# Designing a minibinder for a Sigma-70 family sigma factor

The target is a Sigma-70 family RNA polymerase sigma factor from Coprococcus comes, possibly just one domain.

Target sequence: MREFSDSEKLERLYELYEQKMYAVAFSILRNEWQAEDAVQDAFVRLLKNIRKLRDLEDEKTRSYVLQTIQSASLDQYRKNQITSNATVPIKDMDFADERDDIMKLVSRLAGDSVLEQILGKLPDSYRDVILFRCVHQLSVKETASVLEIGESLVRKRQQRALKKLRLIIGDDMYAKQKI

Starting binder: MSEREREKLRELHMLAMQMLMVLMRFVEVLEEDLREGESEEPRERMRQANEEMRELERRAREVAAQ

Backbone model:
Amino acid sequence: MREFSDSEKLERLYELYEQKMYAVAFSILRNEWQAEDAVQDAFVRLLKNIRKLRDLEDEKTRSYVLQTIQSASLDQYRKNQITSNATVPIKDMDFADERDDIMKLVSRLAGDSVLEQILGKLPDSYRDVILFRCVHQLSVKETASVLEIGESLVRKRQQRALKKLRLIIGDDMYAKQKI
Amino acid sequence: MSEREREKLRELHMLAMQMLMVLMRFVEVLEEDLREGESEEPRERMRQANEEMRELERRAREVAAQ
Repeated sequence: MREFSDSEKLERLYELYEQKMYAVAFSILRNEWQAEDAVQDAFVRLLKNIRKLRDLEDEKTRSYVLQTIQSASLDQYRKNQITSNATVPIKDMDFADERDDIMKLVSRLAGDSVLEQILGKLPDSYRDVILFRCVHQLSVKETASVLEIGESLVRKRQQRALKKLRLIIGDDMYAKQKI
Repeated sequence: MSEREREKLRELHMLAMQMLMVLMRFVEVLEEDLREGESEEPRERMRQANEEMRELERRAREVAAQ
């Protein structure tokens, strides 16, 4: 059976995964430049093992790619926690400023998930726990490690975040039924 | 507003309601995960909910672009 060259494999991985990797990185980092850097770092990591990849489209390879970008993004996220105390808010959460109409929000979301928009209504510490646990499917232990907090605090924040989410989701459903 | 625009808004409204129902399912799965620990069943249900959400988002973009 013919093997693809390393260059052919890299090109194919880029075609298959670059946009998905960017979406994962941006959901963690919420910074376009850092997300691009994380994707490049992830590809560098993939290159180190590229000859071990046989079927680039199978579930094992997809999981490995997603784990790689998740790890690269979380590494950058942890660096930000140490060094970014003076960081000024970035403009990437500004598009809902004067609008409450979920239909307008949905029509404006070219690439952001509805889950991430609803999570944006939570305090940052609650949002981050739900994002890692739900979207990135990290364990409580892994989430605690990334956020540098105890596992019991992760569980407490998760519980409180879910209570707030029920209120937010319930209010939106009630408003939509009144139309 | 034209009838075409009204029909588009009704479809977007229905899709938004379906997305909120999927979000409530995320909440229910995560609450169960807290009670029962980290098992394989909640992870599969989460993956299925993520797939359903992505399909709803795709459909909403299609309707919005019409």

The site is mostly helical, with nonpolar residues such as L115, I118, L162 and I169 alongside charged R133, R166 and K176. The binder has two helices and 66 residues, so every residue numbered above 100 here is the target's. All structures and outcomes are computed predictions, with no binding measurements behind them.

Each candidate mutates the baseline, the best design so far.

## 1. R47->I and R61->F

In helix 2, R47 grazes Q137, and R61 grazes L109 and G111. What happens when both become hydrophobic?

Predicted binding is essentially unchanged, and the baseline stays. I47 still only brushes Q137, F61 finds no steady partner, and E38 loses its packing on S139. Neither new side chain seems placed to bury much surface.

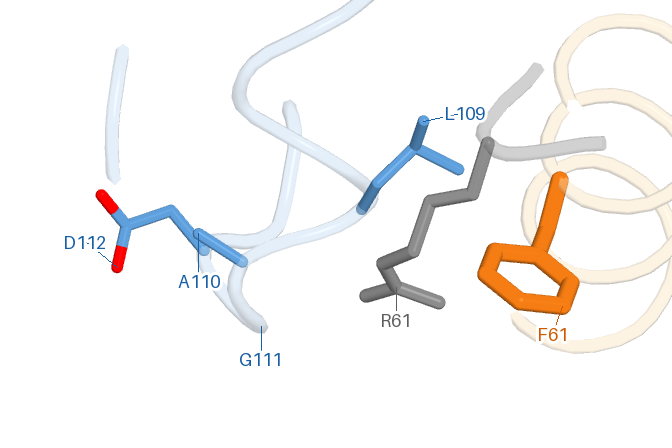
R61->F near target L109 and G111, with the old side chain gray, the new one orange and target residues blue. Throughout, dashed lines are the polar contacts of just the one model drawn; a bond that most other predictions lack is treated as absent in the text.

## 2. F26->R and E38->V

F26, in helix 1, rests on L115 and C134. Loop residue E38 forms a salt bridge with R133, packs against S139 and V140, and hydrogen-bonds to the V140 backbone. How do arginine and valine fare?

The pair is predicted to impair binding. No reliable placement emerges, but arginine probably suits a nonpolar patch poorly, and valine cannot reproduce glutamate's polar bonds.

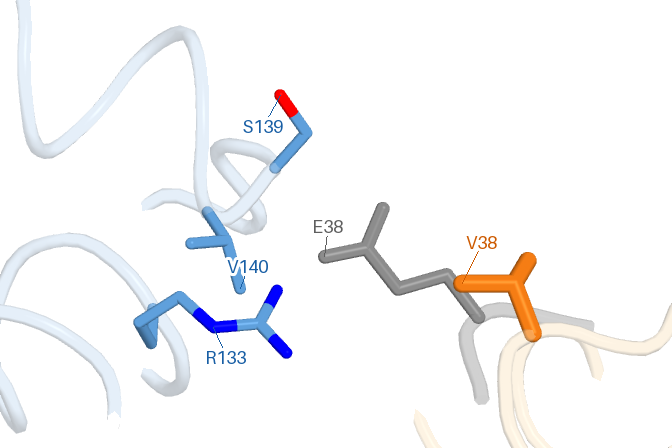
E38->V beside target R133, S139 and V140.

## 3. H13->N and D33->E

In helix 1, H13 lies against K176, and D33 pairs with R133. What follows from shrinking one and lengthening the other?

These mutations are predicted to improve binding and enter the baseline. N13 only skims L105 and K176, E33 keeps the salt bridge, and L30 gains packing on Q158. Glutamate's reach and helix preference may help, though neither mutation is tested alone.

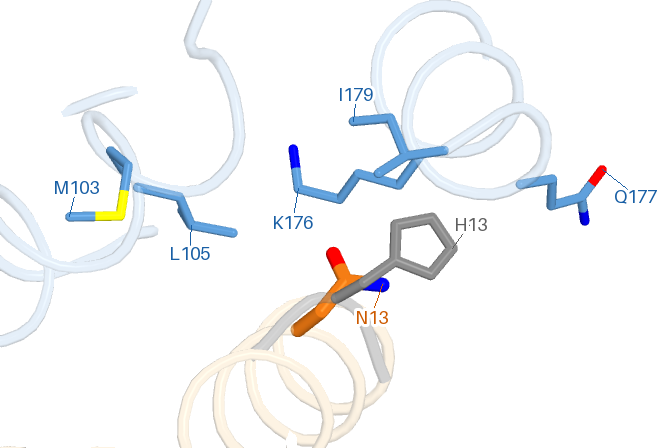
H13->N with target L105, K176 and I179.

## 4. L23->A and V27->Q

Midway along helix 1, L23 contacts L115, I118 and I169, while V27 contacts L162, L165 and R166. What do a smaller residue and a polar one do here?

They are predicted to diminish binding sharply, leaving the binder's position uncertain. Alanine likely leaves a gap, while glutamine brings an amide among leucines.

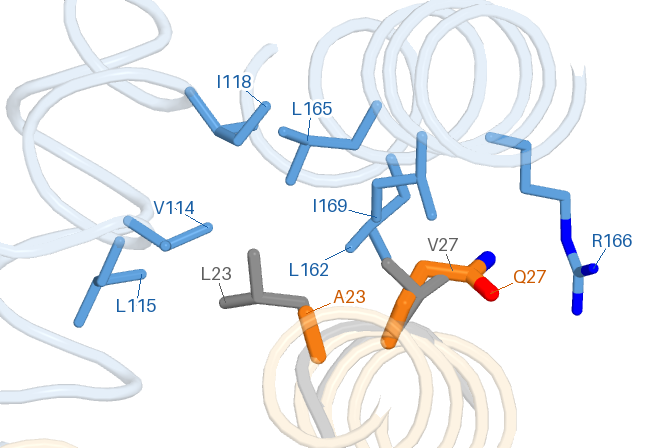
L23->A and V27->Q overlaid on the earlier pose, near target L115, I118, L162 and L165.

## 5. L23->P and L30->I

L23 sits on its three nonpolar partners. L30 packs against R133, C134, Q158 and L162, and its backbone hydrogen-bonds to Q158. What is the effect of proline and isoleucine?

The change is predicted to impair binding. P23 touches I118, L165 and I169 but not L115, and I30 loses R133 and the hydrogen bond. Helix 2 gains contacts, but M24 and E31 lose some. Proline may distort helix 1, and isoleucine branches closer to the backbone than leucine.

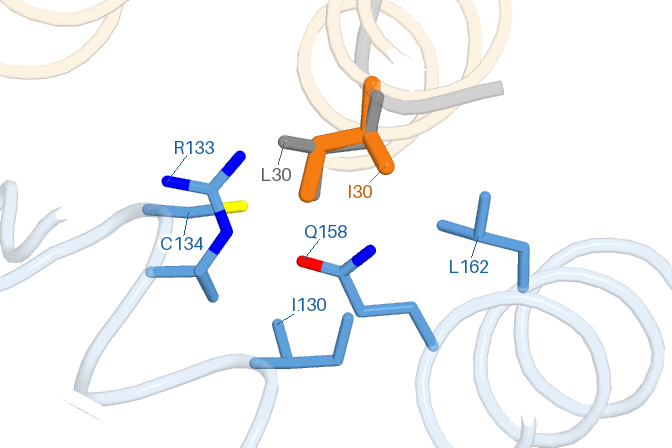
L30->I among target R133, C134, Q158 and L162.

## 6. M46->Y and A60->I

In helix 2, M46 leans on C134, and A60 just reaches L109. What does extra bulk bring?

A large loss of binding is predicted, with no dependable pose. Rigid tyrosine may not fit where flexible methionine does, but the cause remains unclear.

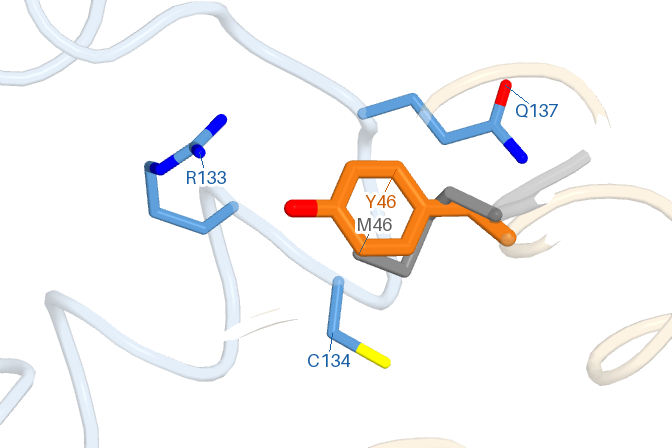
M46->Y near target R133, C134 and Q137.

## 7. M19->A and E38->D

M19, in helix 1, packs against V114, while E38 engages R133, S139 and V140. What if both are shortened?

Shortening them is predicted to diminish binding. The binder shifts, A19 merely grazes L109, and D38 hardly reaches the three former partners. M17 also loses M173, and L20 loses I169. Reach seems to matter, since aspartate keeps the charge but not the salt bridge.

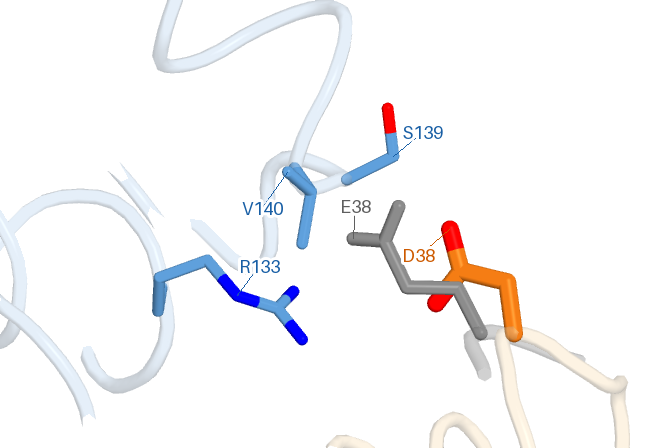
E38->D near target R133, S139 and V140, with the old binder overlaid on the new pose.

## 8. V27->L and E31->V

V27 meets L162, L165 and R166. One turn along, E31 touches L162 and forms a salt bridge with R166. How does a more hydrophobic pair behave?

It is predicted to impair binding severely, and the model settles on no convincing arrangement. Leucine may crowd valine's space, and V31 offers R166 no countercharge.

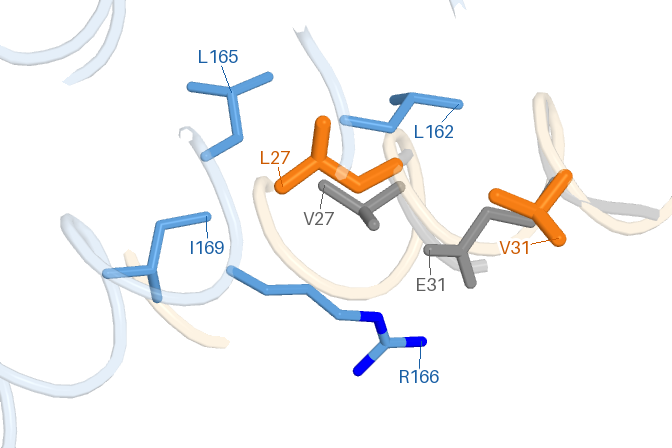
V27->L and E31->V overlaid on the earlier pose, beside target L162, L165 and R166.

## 9. E28->R and L34->G

In helix 1, E28 brushes R166, and L34 lies across R155, Q158 and Q159. What comes of reversing a charge and removing a side chain?

Predicted binding drops steeply, and placement becomes uncertain. R28 may repel R166, while glycine gives up leucine's packing and could fray the helix.

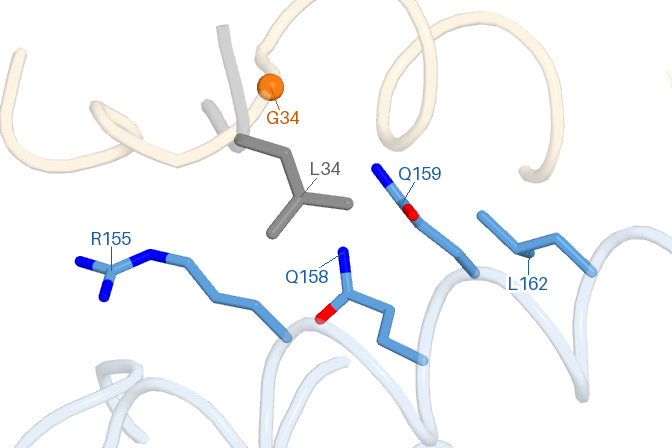
L34->G beside target R155, Q158 and Q159.

## 10. L23->Y and F26->E

L23 contacts L115, I118 and I169, and F26 now packs only on C134. How do tyrosine and glutamate compare?

Together they are predicted to diminish binding greatly, without a trustworthy pose. Tyrosine may be too large, and glutamate, like arginine earlier, puts a charge in nonpolar surroundings.

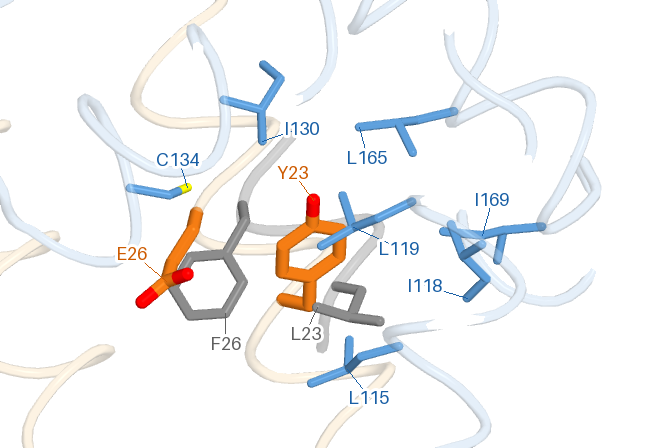
L23->Y and F26->E near target L115, I118, C134 and I169.

## 11. M19->Q and E57->I

M19 rests on V114, while E57 of helix 2 now only skims S113 and V114. What happens when one turns polar and the other nonpolar?

This candidate is predicted to boost binding greatly and becomes the baseline. Q19 keeps the V114 packing and adds a hydrogen bond to its backbone, while I57 packs against S113. N13 also gains I179 and a hydrogen bond to the K176 backbone. Both mutations plausibly tighten this edge of the site.

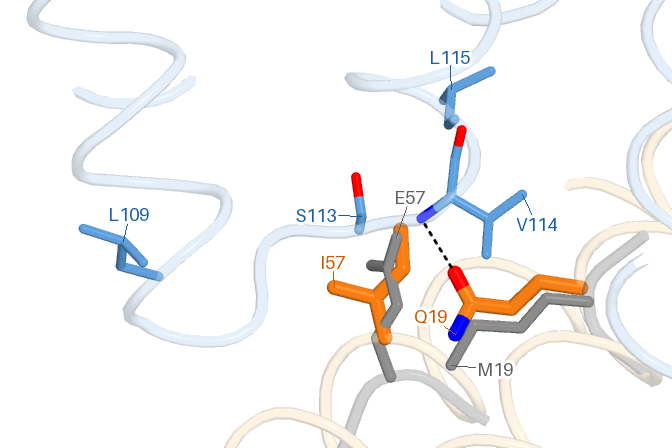
M19->Q and E57->I beside target S113 and V114.

## 12. Q19->N and M24->D

Q19 packs and hydrogen-bonds at V114, and M24, in helix 1, covers R166 and I169. What do a shorter amide and an acid offer?

They are predicted to impair binding. N19 keeps the packing but loses the hydrogen bond. D24 forms a salt bridge with R166, yet both it and L20 lose I169. That bridge and new contacts from L12 and M17 apparently fail to compensate.

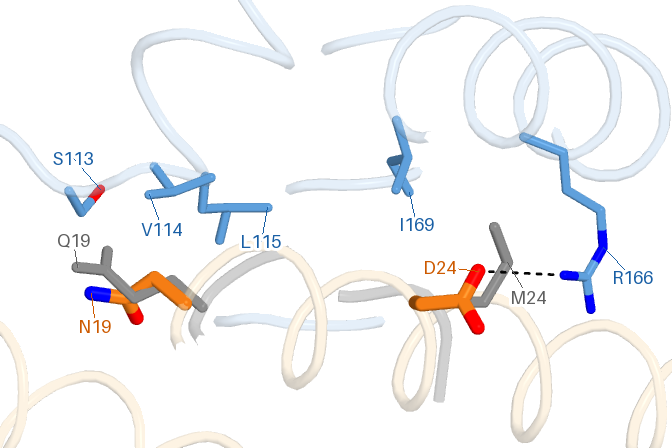
Q19->N and M24->D with target V114, R166 and I169.

## 13. A16->Q and V27->F

In helix 1, A16 sits against K176, and V27 against L162, L165 and R166. What if both grow?

Binding is predicted to diminish substantially. Q16 contacts V114 instead, and F27 trades R166 for I169. N13 loses I179 and its hydrogen bond, and L20 loses D172. The added bulk may keep helix 1 from seating closely.

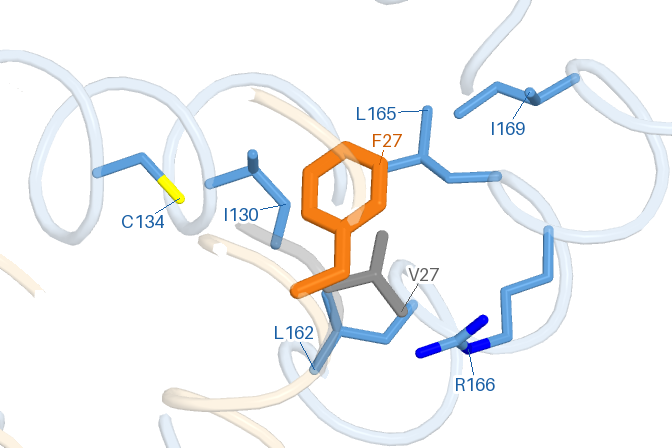
V27->F among target L162, L165, R166 and I169.

## 14. P42->G and R45->Q

Neither P42 nor R45, early in helix 2, steadily touches the target. What does replacing them do?

The pair is predicted to improve binding and joins the baseline. G42 and Q45 make no steady contact either, and L34 loses Q158. The contacts do not explain the gain.

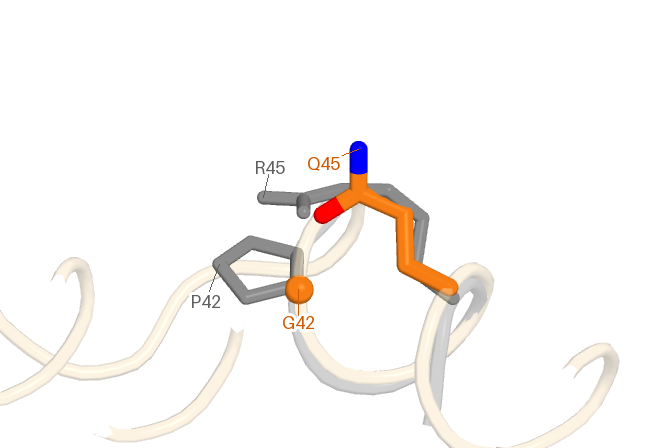
P42->G and R45->Q, with no target residue close enough to draw.

## 15. L23->F and E31->D

L23 packs on L115, I118 and I169, while E31 touches L162 and pairs with R166. How do these chemically similar replacements fare?

They are predicted to impair binding heavily. F23 adds L119 and L165, and D31 keeps the salt bridge but loses L162. The binder shifts, N13 loses I179 and its hydrogen bond, and A16 leaves K176. The ring may gain its contacts by displacing the helix.

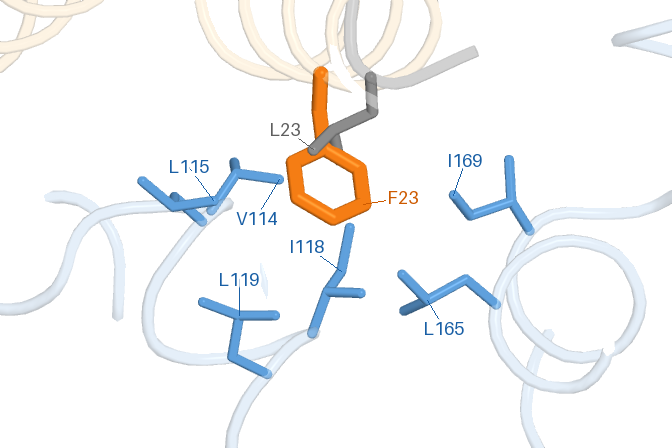
L23->F among target L115, I118, L119, L165 and I169.

## What this target wants

Candidate 14 is the best design, with a confidently modelled interface and far better predicted binding than the start. It carries H13->N, M19->Q, D33->E, P42->G, R45->Q and E57->I.

Final binder: MSEREREKLRELNMLAMQQLMVLMRFVEVLEEELREGESEEGREQMRQANEEMRELIRRAREVAAQ

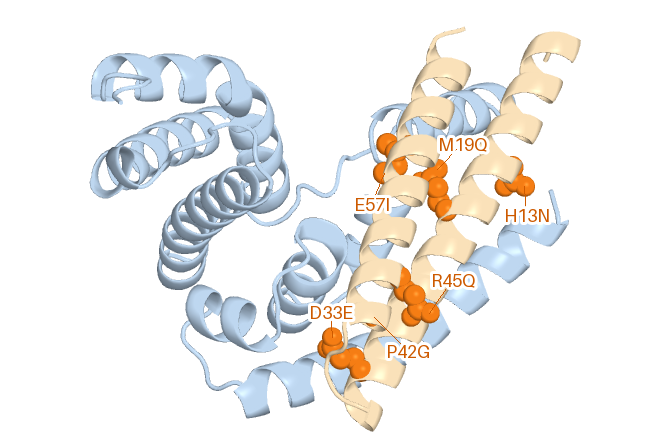
The final complex, with the target pale blue, the binder pale orange and mutated side chains as orange spheres.

Because the mutations came in pairs, individual preferences are inferences. The predictions favor a closely fitted nonpolar face on helix 1: L20, L23 and M24 around target I169, F26 on C134, V27 and L30 on L162, and L34 across R155 and Q159. Helix 2 supports it with M46 on C134 and I57 on S113.

At the edges, they favor polar side chains with enough reach: glutamate at 31 for R166, glutamate at 33 and 38 for R133, and glutamine at 19 for the V114 backbone. N13 contributes a hydrogen bond to the K176 backbone.

They argue against resizing L23 or V27, placing a charge at 24 or 26, shortening residues 19, 31, 34 or 38, and putting proline in the middle of helix 1.